Scientist: A phenylalanine on one of the target's helices, with more aromatic side chains around it, marks this site. The target is a YfiR family protein from Nitrosomonas, and the binder is an 81-residue helical minibinder.

Target sequence: MPLAKLYLLLFWVILSYSPHARAGELDEYTLKTAFLYNFAVYTTWPDTDASTFNLCIYGNDPFGKNLDLLMQKKRIGDRTITIHRTNNIDRLDSCQLVFISRSSIDNLKDVIYTLQDKPALIVADSPGAIQQGIALNMEVKDERITFEANLIVVRKAGLNLSSQLLRFATSVLQ

Starting binder: MKLAKKTIKKLKKKYKDPKDLKEIEKVAKIFEDVEKNIKEKKKTPQEALLDALDKILDFKDGGLSFEDFWELYKFIKKLAK

Backbone model:
Amino acid sequence: MPLAKLYLLLFWVILSYSPHARAGELDEYTLKTAFLYNFAVYTTWPDTDASTFNLCIYGNDPFGKNLDLLMQKKRIGDRTITIHRTNNIDRLDSCQLVFISRSSIDNLKDVIYTLQDKPALIVADSPGAIQQGIALNMEVKDERITFEANLIVVRKAGLNLSSQLLRFATSVLQ
Amino acid sequence: MKLAKKTIKKLKKKYKDPKDLKEIEKVAKIFEDVEKNIKEKKKTPQEALLDALDKILDFKDGGLSFEDFWELYKFIKKLAK
């Protein structure tokens, strides 16, 4: 095979590999990132001297880099938002907001036990999770992101949700 | 700007509190910039969504509305057709 034909094949492969084309699609998790931020803004945590607000993704991360980009200069009160991604349930101990991905929702009971008596807001987007002890559960319905709230869970965690947030919930378990 | 004006008119019908109307003016500028940037191909739909959400999230004192996120998402989806 002449070297010129090999260079043309390699050039064609390189041109076919365009990384920016994948970023052009709208991503519902970019919008769900905005929901996570507002869940945190409209929740009241107990007073603390901590300088960080730990936003933790438990399981496979569906948000990707857009979570980091949207959060990087934002704060919850005086606390800097830090993003933590883990499959290790013991690392959730220091989290203020825990998003449980669909890949790990079957571990919910263990997460609740690990976080009992801690002021952690447990969030998911798994069908039916609100009845299983999730504080806020996002749903996609008719191309809308909505959410359900469980005030029993929120109050048990020592947290409070603003009525400004709750007026947008499709259901409130209390 | 035609699509943005239509969307802003819809939002104004939903929000009648004077505080909300001030926030809608800020949102209107964001939607107009989104439409311009997408139509002029300065930003992809995903880049425009990220930029607009970043600006909306800076409304600390009650500028937040989940309706704004929805209208923004639908608006960009329609522009991307």

Colleague: That is the target's Phe35, which lies against the binder's Phe66 and Phe69. Every structure and outcome here is computed, and no binding has been measured. Each candidate is compared with the template, meaning the best design so far.

Scientist: Take Lys77→Leu, in the binder's fourth helix, where the lysine rests against the target's Leu26. Does it bind more tightly than the starting design?

Colleague: No, predicted binding is far weaker, and the template stays. The candidate has no reliable placement on the target. Leucine would seem a natural partner for leucine, so the old contact doesn't explain the loss.

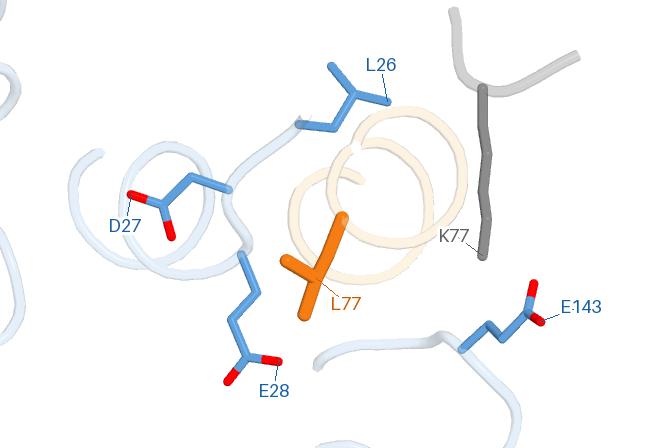
Lys77→Leu overlaid on the earlier pose near target Leu26 and Glu143, with the old side chain gray, the new one orange and target residues blue. In every panel, a dashed line is a polar contact in that particular model; some don't hold up in repeat predictions, and the text doesn't count them.

Scientist: In the third helix, Gln46 hydrogen-bonds to the target's Thr30 and Asp27 backbone. Does Gln46→Leu disrupt the association?

Colleague: Yes, severely, in the prediction, so it is dropped. Again the binder finds no dependable pose. A leucine side chain cannot make hydrogen bonds, which probably matters here.

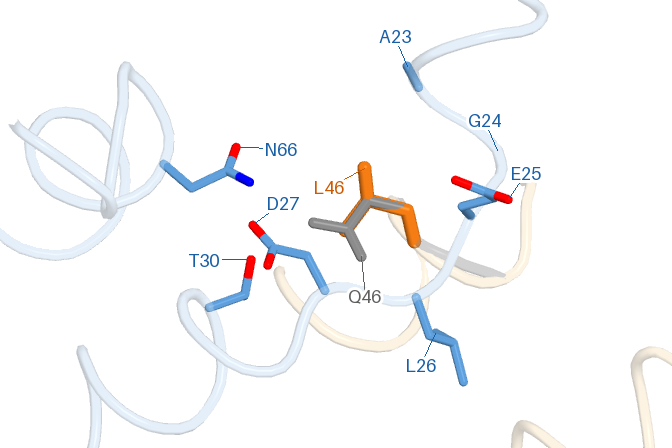
Gln46→Leu overlaid on the earlier pose near target Asp27 and Thr30.

Scientist: Rank Gln46→Asn with Phe69→Met against the template. Besides those glutamine bonds, this involves Phe69's contacts with target Leu31, Ala34, Phe35 and Asn38.

Colleague: The candidate is predicted to be stronger and becomes the template. Asn46 keeps the hydrogen bonds with a shorter amide, and Met69 keeps the phenylalanine's partners except Asn38. Binder Leu50 and Leu57 gain target Leu69 and Leu70, respectively, though binder Glu67 loses its salt bridge to target Arg144. The helices may settle more snugly, but neither swap can take the credit alone.

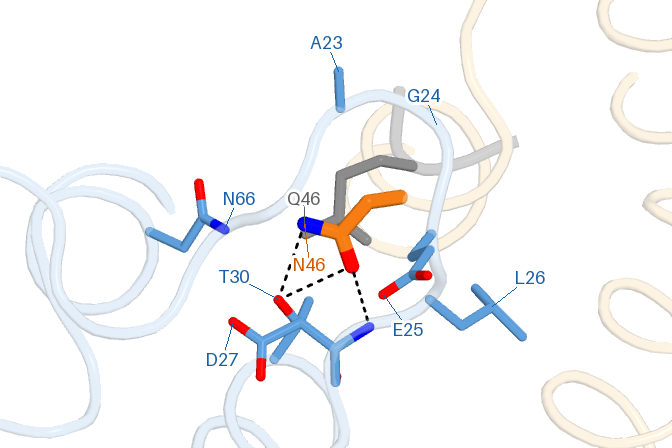
Gln46→Asn beside target Asp27 and Thr30.

Scientist: Lys2, in a loop, and Ala80, at the end of the fourth helix, have no lasting target contact. Does Lys2→Ser with Ala80→Met bind more tightly?

Colleague: Yes, it is predicted to, and both swaps carry forward. Ser2 stays clear, while Met80 lies along the target's Gly24, Glu25 and Leu26. Binder Asn46 and Tyr73 gain hydrogen bonds to that loop's backbone, and the Glu67 salt bridge returns. Methionine's longer reach plausibly helps, though it isn't tested separately.

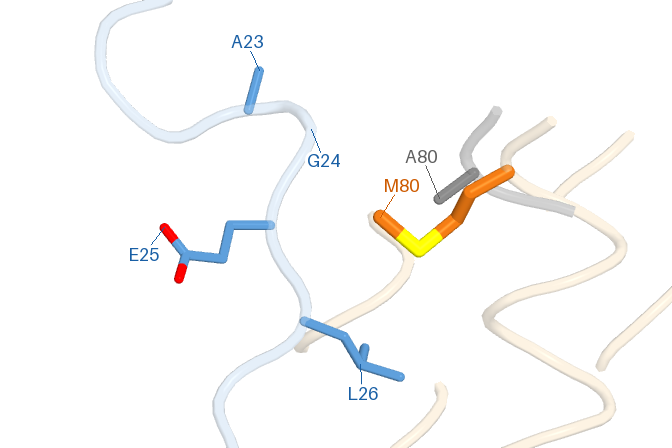
Ala80→Met beside target Gly24, Glu25 and Leu26.

Scientist: Asp68, in the fourth helix, also has no steady partner on the target. Does Asp68→Leu disrupt the association?

Colleague: No, the modelled association improves, and this is the new template. Leu68 makes no steady contact either, so direct contacts don't explain it. Elsewhere, binder Asp20 gains a salt bridge to target Arg167 and binder Glu67 meets target Phe168, although binder Lys14 nears the like-charged target Arg144. Leucine favors helices more than aspartate does, so it may steady this one.

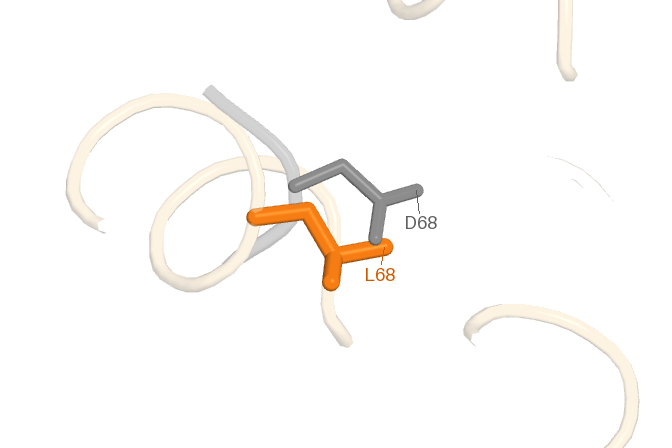
Asp68→Leu, with no target residue close enough to draw.

Scientist: Loop residue Leu64 grazes target Arg167, and Trp70, in the fourth helix, covers target Glu143, Arg144 and Ile145. How does Leu64→Ile with Trp70→Lys rank?

Colleague: The two designs look equivalent in the prediction, so the template stays. Ile64 reaches target Phe168, and Lys70 touches target Phe35 and Ile145. Binder Lys77 gains a salt bridge to target Glu143 while Glu67 loses its own, so gains and losses may cancel.

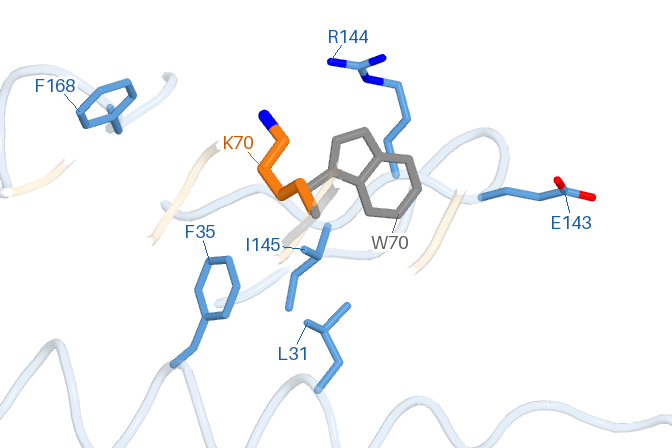
Trp70→Lys near target Phe35, Glu143, Arg144 and Ile145.

Scientist: In the third helix, Leu50 touches target Thr30, Asn66, Leu69 and Leu70, and Leu57 touches target Ala34, Tyr37, Leu70 and Lys74. Does Leu50→Tyr with Leu57→Trp bind more tightly?

Colleague: No, predicted binding is weaker, and neither is kept. Trp57 adds target Thr33 and Met71, but Tyr50 loses Thr30, and binder Asp54 loses its backbone hydrogen bond to target Lys74. One or both rings may be too bulky for the helix to sit properly.

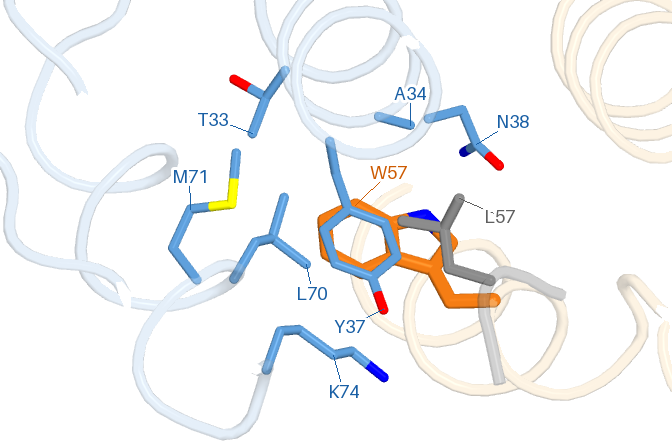
Leu57→Trp among target Thr33, Ala34, Tyr37, Leu70, Met71 and Lys74.

Scientist: Does Trp70→Lys alone disrupt the association, taking the ring off target Glu143, Arg144 and Ile145?

Colleague: No, the computed association is about the same, and the template stands. Lys70 again lies against target Phe35 and Ile145. Its long hydrocarbon stem may substitute for part of the ring.

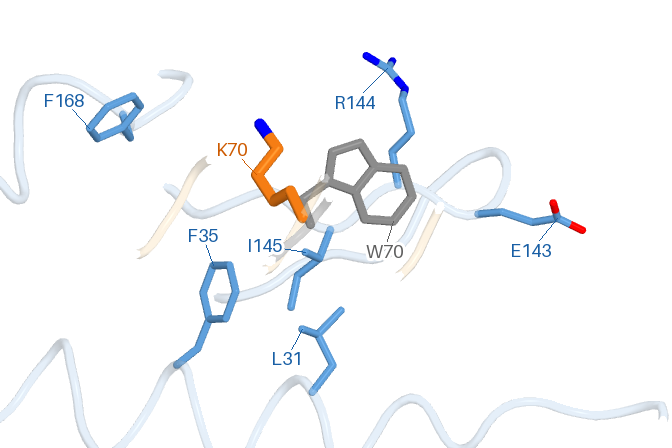
Trp70→Lys near target Phe35, Arg144 and Ile145.

Scientist: Rank Leu57→Thr, which replaces the leucine among target Ala34, Tyr37, Leu70 and Lys74.

Colleague: Neither design is predicted to be stronger, so leucine stays. Thr57 keeps Ala34 and Tyr37, loses Leu70 and hydrogen-bonds to the target's Lys74. Binder Lys60 also bonds to target Tyr37. Those polar contacts may repay the lost packing.

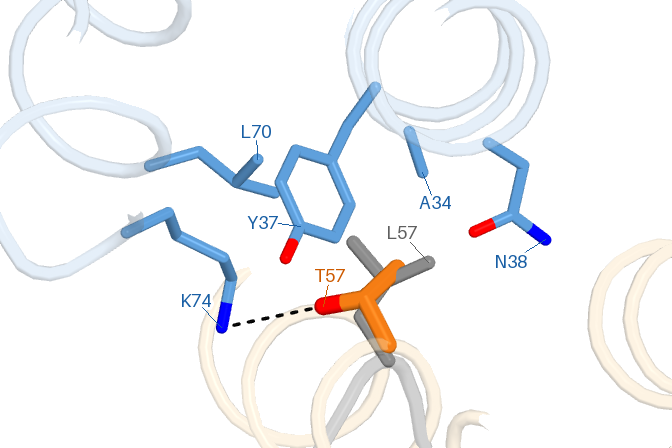
Leu57→Thr near target Ala34, Tyr37 and Lys74.

Scientist: Now Leu64→Ile with Lys74→Glu. The leucine skims target Arg167, and the binder's own Lys74, in the fourth helix, has no steady contact. Is binding tighter?

Colleague: No, predicted binding is essentially unchanged, and both are set aside. Ile64 meets target Phe168, while Glu74 finds no partner, which may be why reversing the charge matters so little.

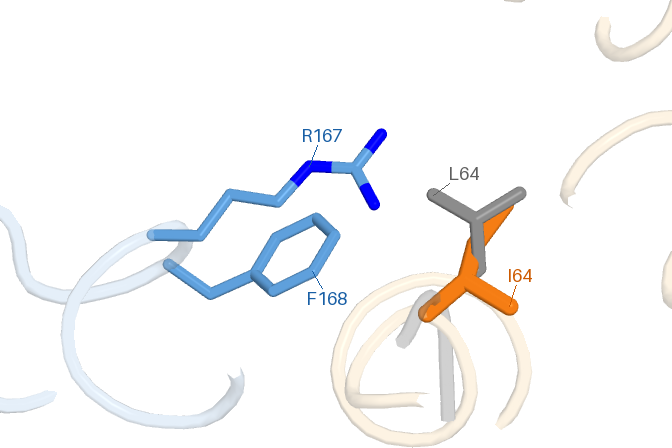
Leu64→Ile near target Arg167 and Phe168.

Scientist: Does Leu57→Asn with Trp70→Lys disrupt the association? The leucine sits by target Ala34, Tyr37, Leu70 and Lys74, and the tryptophan on the strand around target Arg144.

Colleague: Yes, the modelled association weakens, so the template holds. Asn57 keeps only Tyr37 and adds a hydrogen bond to target Asn38, and Lys70 touches only target Phe35. Since Trp70→Lys alone is neutral, suspicion falls on the asparagine or the combination. Unlike threonine, asparagine has no methyl group to offer Ala34.

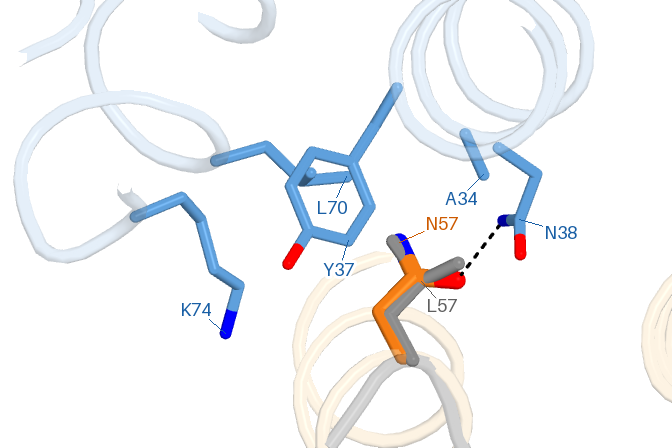
Leu57→Asn near target Tyr37 and Asn38.

Scientist: How does Leu64→Ile rank by itself, given the leucine's faint contact with target Arg167?

Colleague: It is level with the template in the prediction and isn't kept. Ile64 touches target Phe168, and binder Gly63 makes a backbone hydrogen bond to target Gln164. These contacts are probably too peripheral to matter.

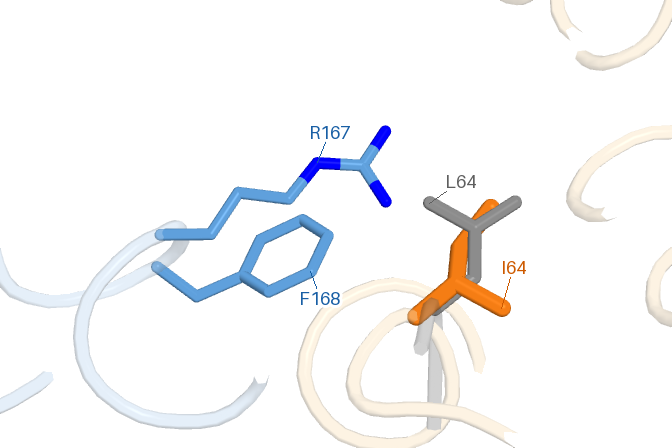
Leu64→Ile beside target Arg167 and Phe168.

Scientist: Leu53, midway along the third helix, nestles against target Thr30, Leu31 and Ala34. Does Leu53→Trp bind more tightly?

Colleague: No, it is predicted to bind far more weakly and is dropped. Trp53 keeps Leu31 and Ala34 but loses Thr30. Binder Leu49 also loses Thr30, and Leu57 loses target Lys74. The large ring probably props the helices apart.

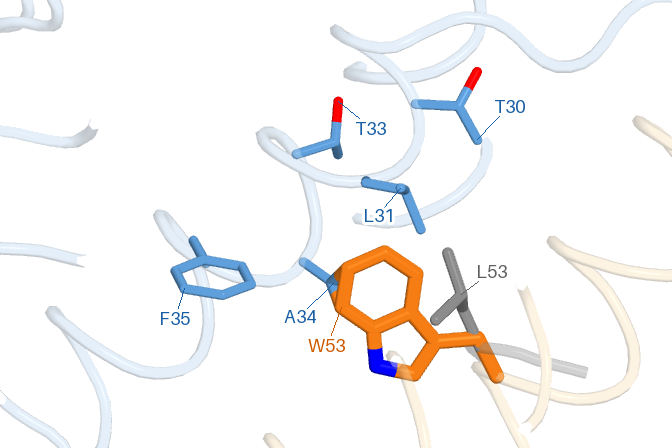
Leu53→Trp near target Thr30, Leu31 and Ala34.

Scientist: Asp54, next along, has a salt bridge and a backbone hydrogen bond with target Lys74. Does Asp54→Ile disrupt the association when paired with Leu57→Thr, at the leucine by target Ala34 and Tyr37?

Colleague: No, the predicted association is much the same, and the template stays. Ile54 gives up the salt bridge but keeps the backbone bond and leans on target Leu70 and Lys73. Thr57 touches Tyr37 and hydrogen-bonds to target Lys74. The new contacts may compensate for the lost charge pair.

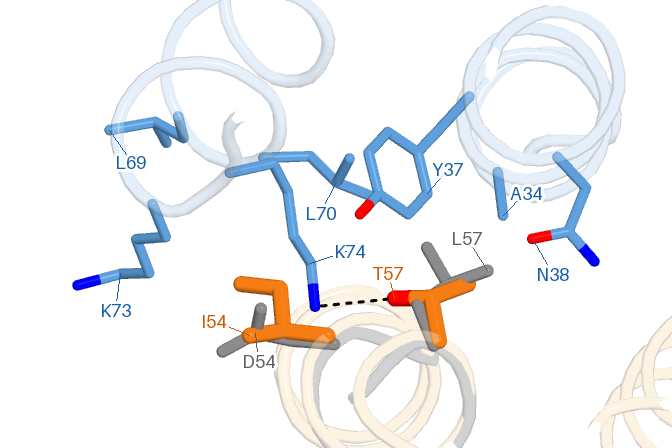
Asp54→Ile and Leu57→Thr near target Tyr37, Leu70, Lys73 and Lys74.

Scientist: Rank Lys41→Gly, in a binder loop with no regular target contact.

Colleague: They look equivalent as modelled, so lysine stays. Gly41 makes no contact either, and the position is probably too remote to count.

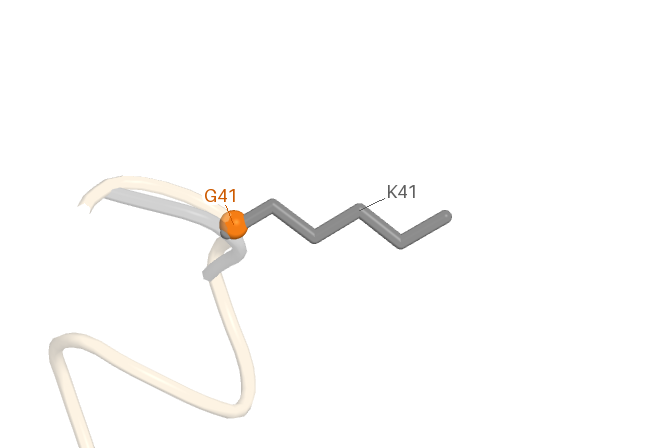
Lys41→Gly, with no target residue within drawing range.

Scientist: Does Trp70→Lys with Lys74→Glu bind more tightly? The tryptophan covers target Glu143 through Ile145, and that binder lysine has no steady partner.

Colleague: No, computed binding hardly moves, and neither carries forward. Lys70 touches target Phe35, Glu74 just brushes target Glu143 and Arg144, and the Glu67 salt bridge is lost. This edge seems tolerant of rearranged charges.

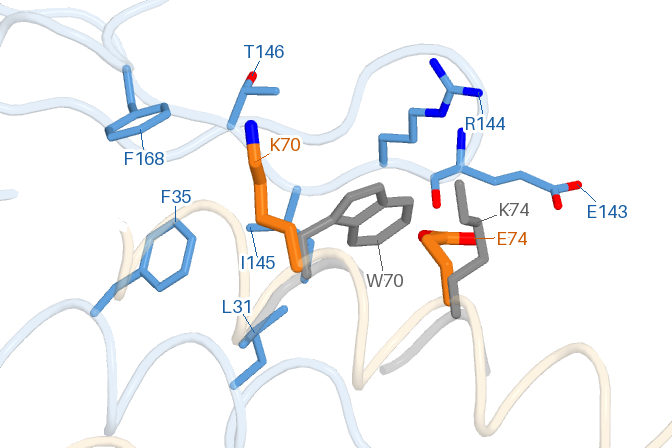
Trp70→Lys and Lys74→Glu near target Phe35, Glu143 and Arg144.

Scientist: Does Leu53→Ile with Phe66→Tyr disrupt the association? Leu53 meets target Thr30, Leu31 and Ala34. Phe66, in the fourth helix, is surrounded by target Phe35, Asn38, Phe39, Tyr42, Phe147, Leu165 and Phe168.

Colleague: Yes, the prediction is weaker, and the template stays. Ile53 trades Leu31 for target Leu70. Tyr66 hydrogen-bonds to the target's Ile145 backbone but keeps only Phe35, Phe147 and Phe168. Its hydroxyl may draw the ring out of a greasy pocket, though either swap could be responsible.

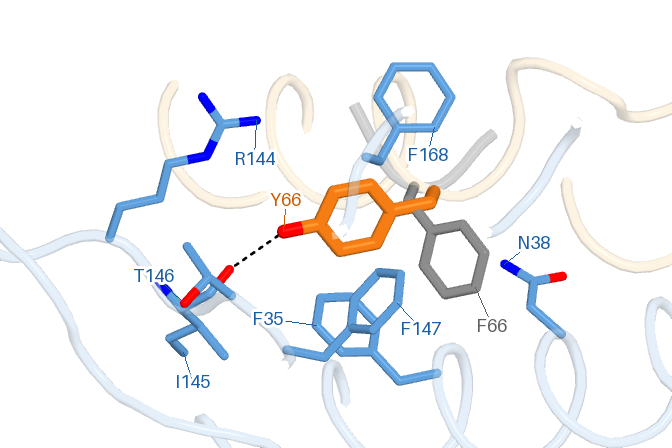
Phe66→Tyr near target Phe35, Ile145, Phe147 and Phe168.

Scientist: Which design is best overall?

Colleague: The one with Lys2→Ser, Gln46→Asn, Asp68→Leu, Phe69→Met and Ala80→Met. It is predicted to bind far better than the start, with a confidently modelled interface.

Final binder: MSLAKKTIKKLKKKYKDPKDLKEIEKVAKIFEDVEKNIKEKKKTPNEALLDALDKILDFKDGGLSFELMWELYKFIKKLMK

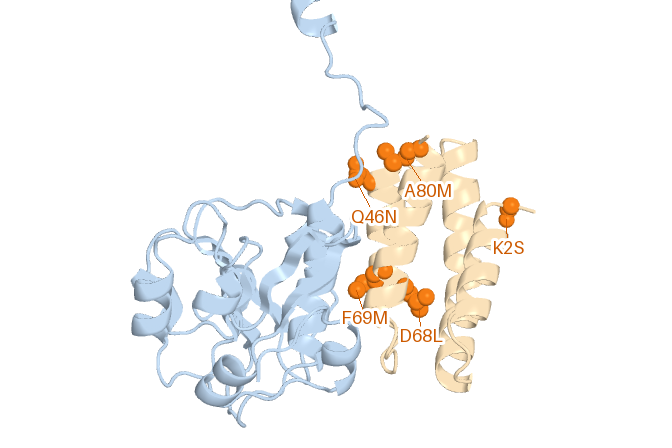
The final complex, with the target pale blue, the binder pale orange and side chains that differ from the start as orange spheres.

Scientist: So what does this target want from a binder?

Colleague: The predictions favor a hydrophobic core of modest-sized side chains: Phe66 in the pocket around target Phe35, Met69 beside it, and leucines at binder positions 50, 53 and 57 along the target's helices. Threonine also serves at 57. Around the target's Leu26 loop, they favor a hydrogen-bonding amide at binder position 46, with Tyr73, Lys77 and Met80. Away from direct contact, leucine beats aspartate at 68. Binder positions 41, 54, 64, 70 and 74 tolerate the swaps tried, without gain.

The clearest things to avoid are leucine at binder position 46 or 77 and tryptophan at 53. Larger rings at 50 and 57, asparagine at 57, and isoleucine at 53 with tyrosine at 66 also look unfavorable, though that evidence comes only from paired swaps.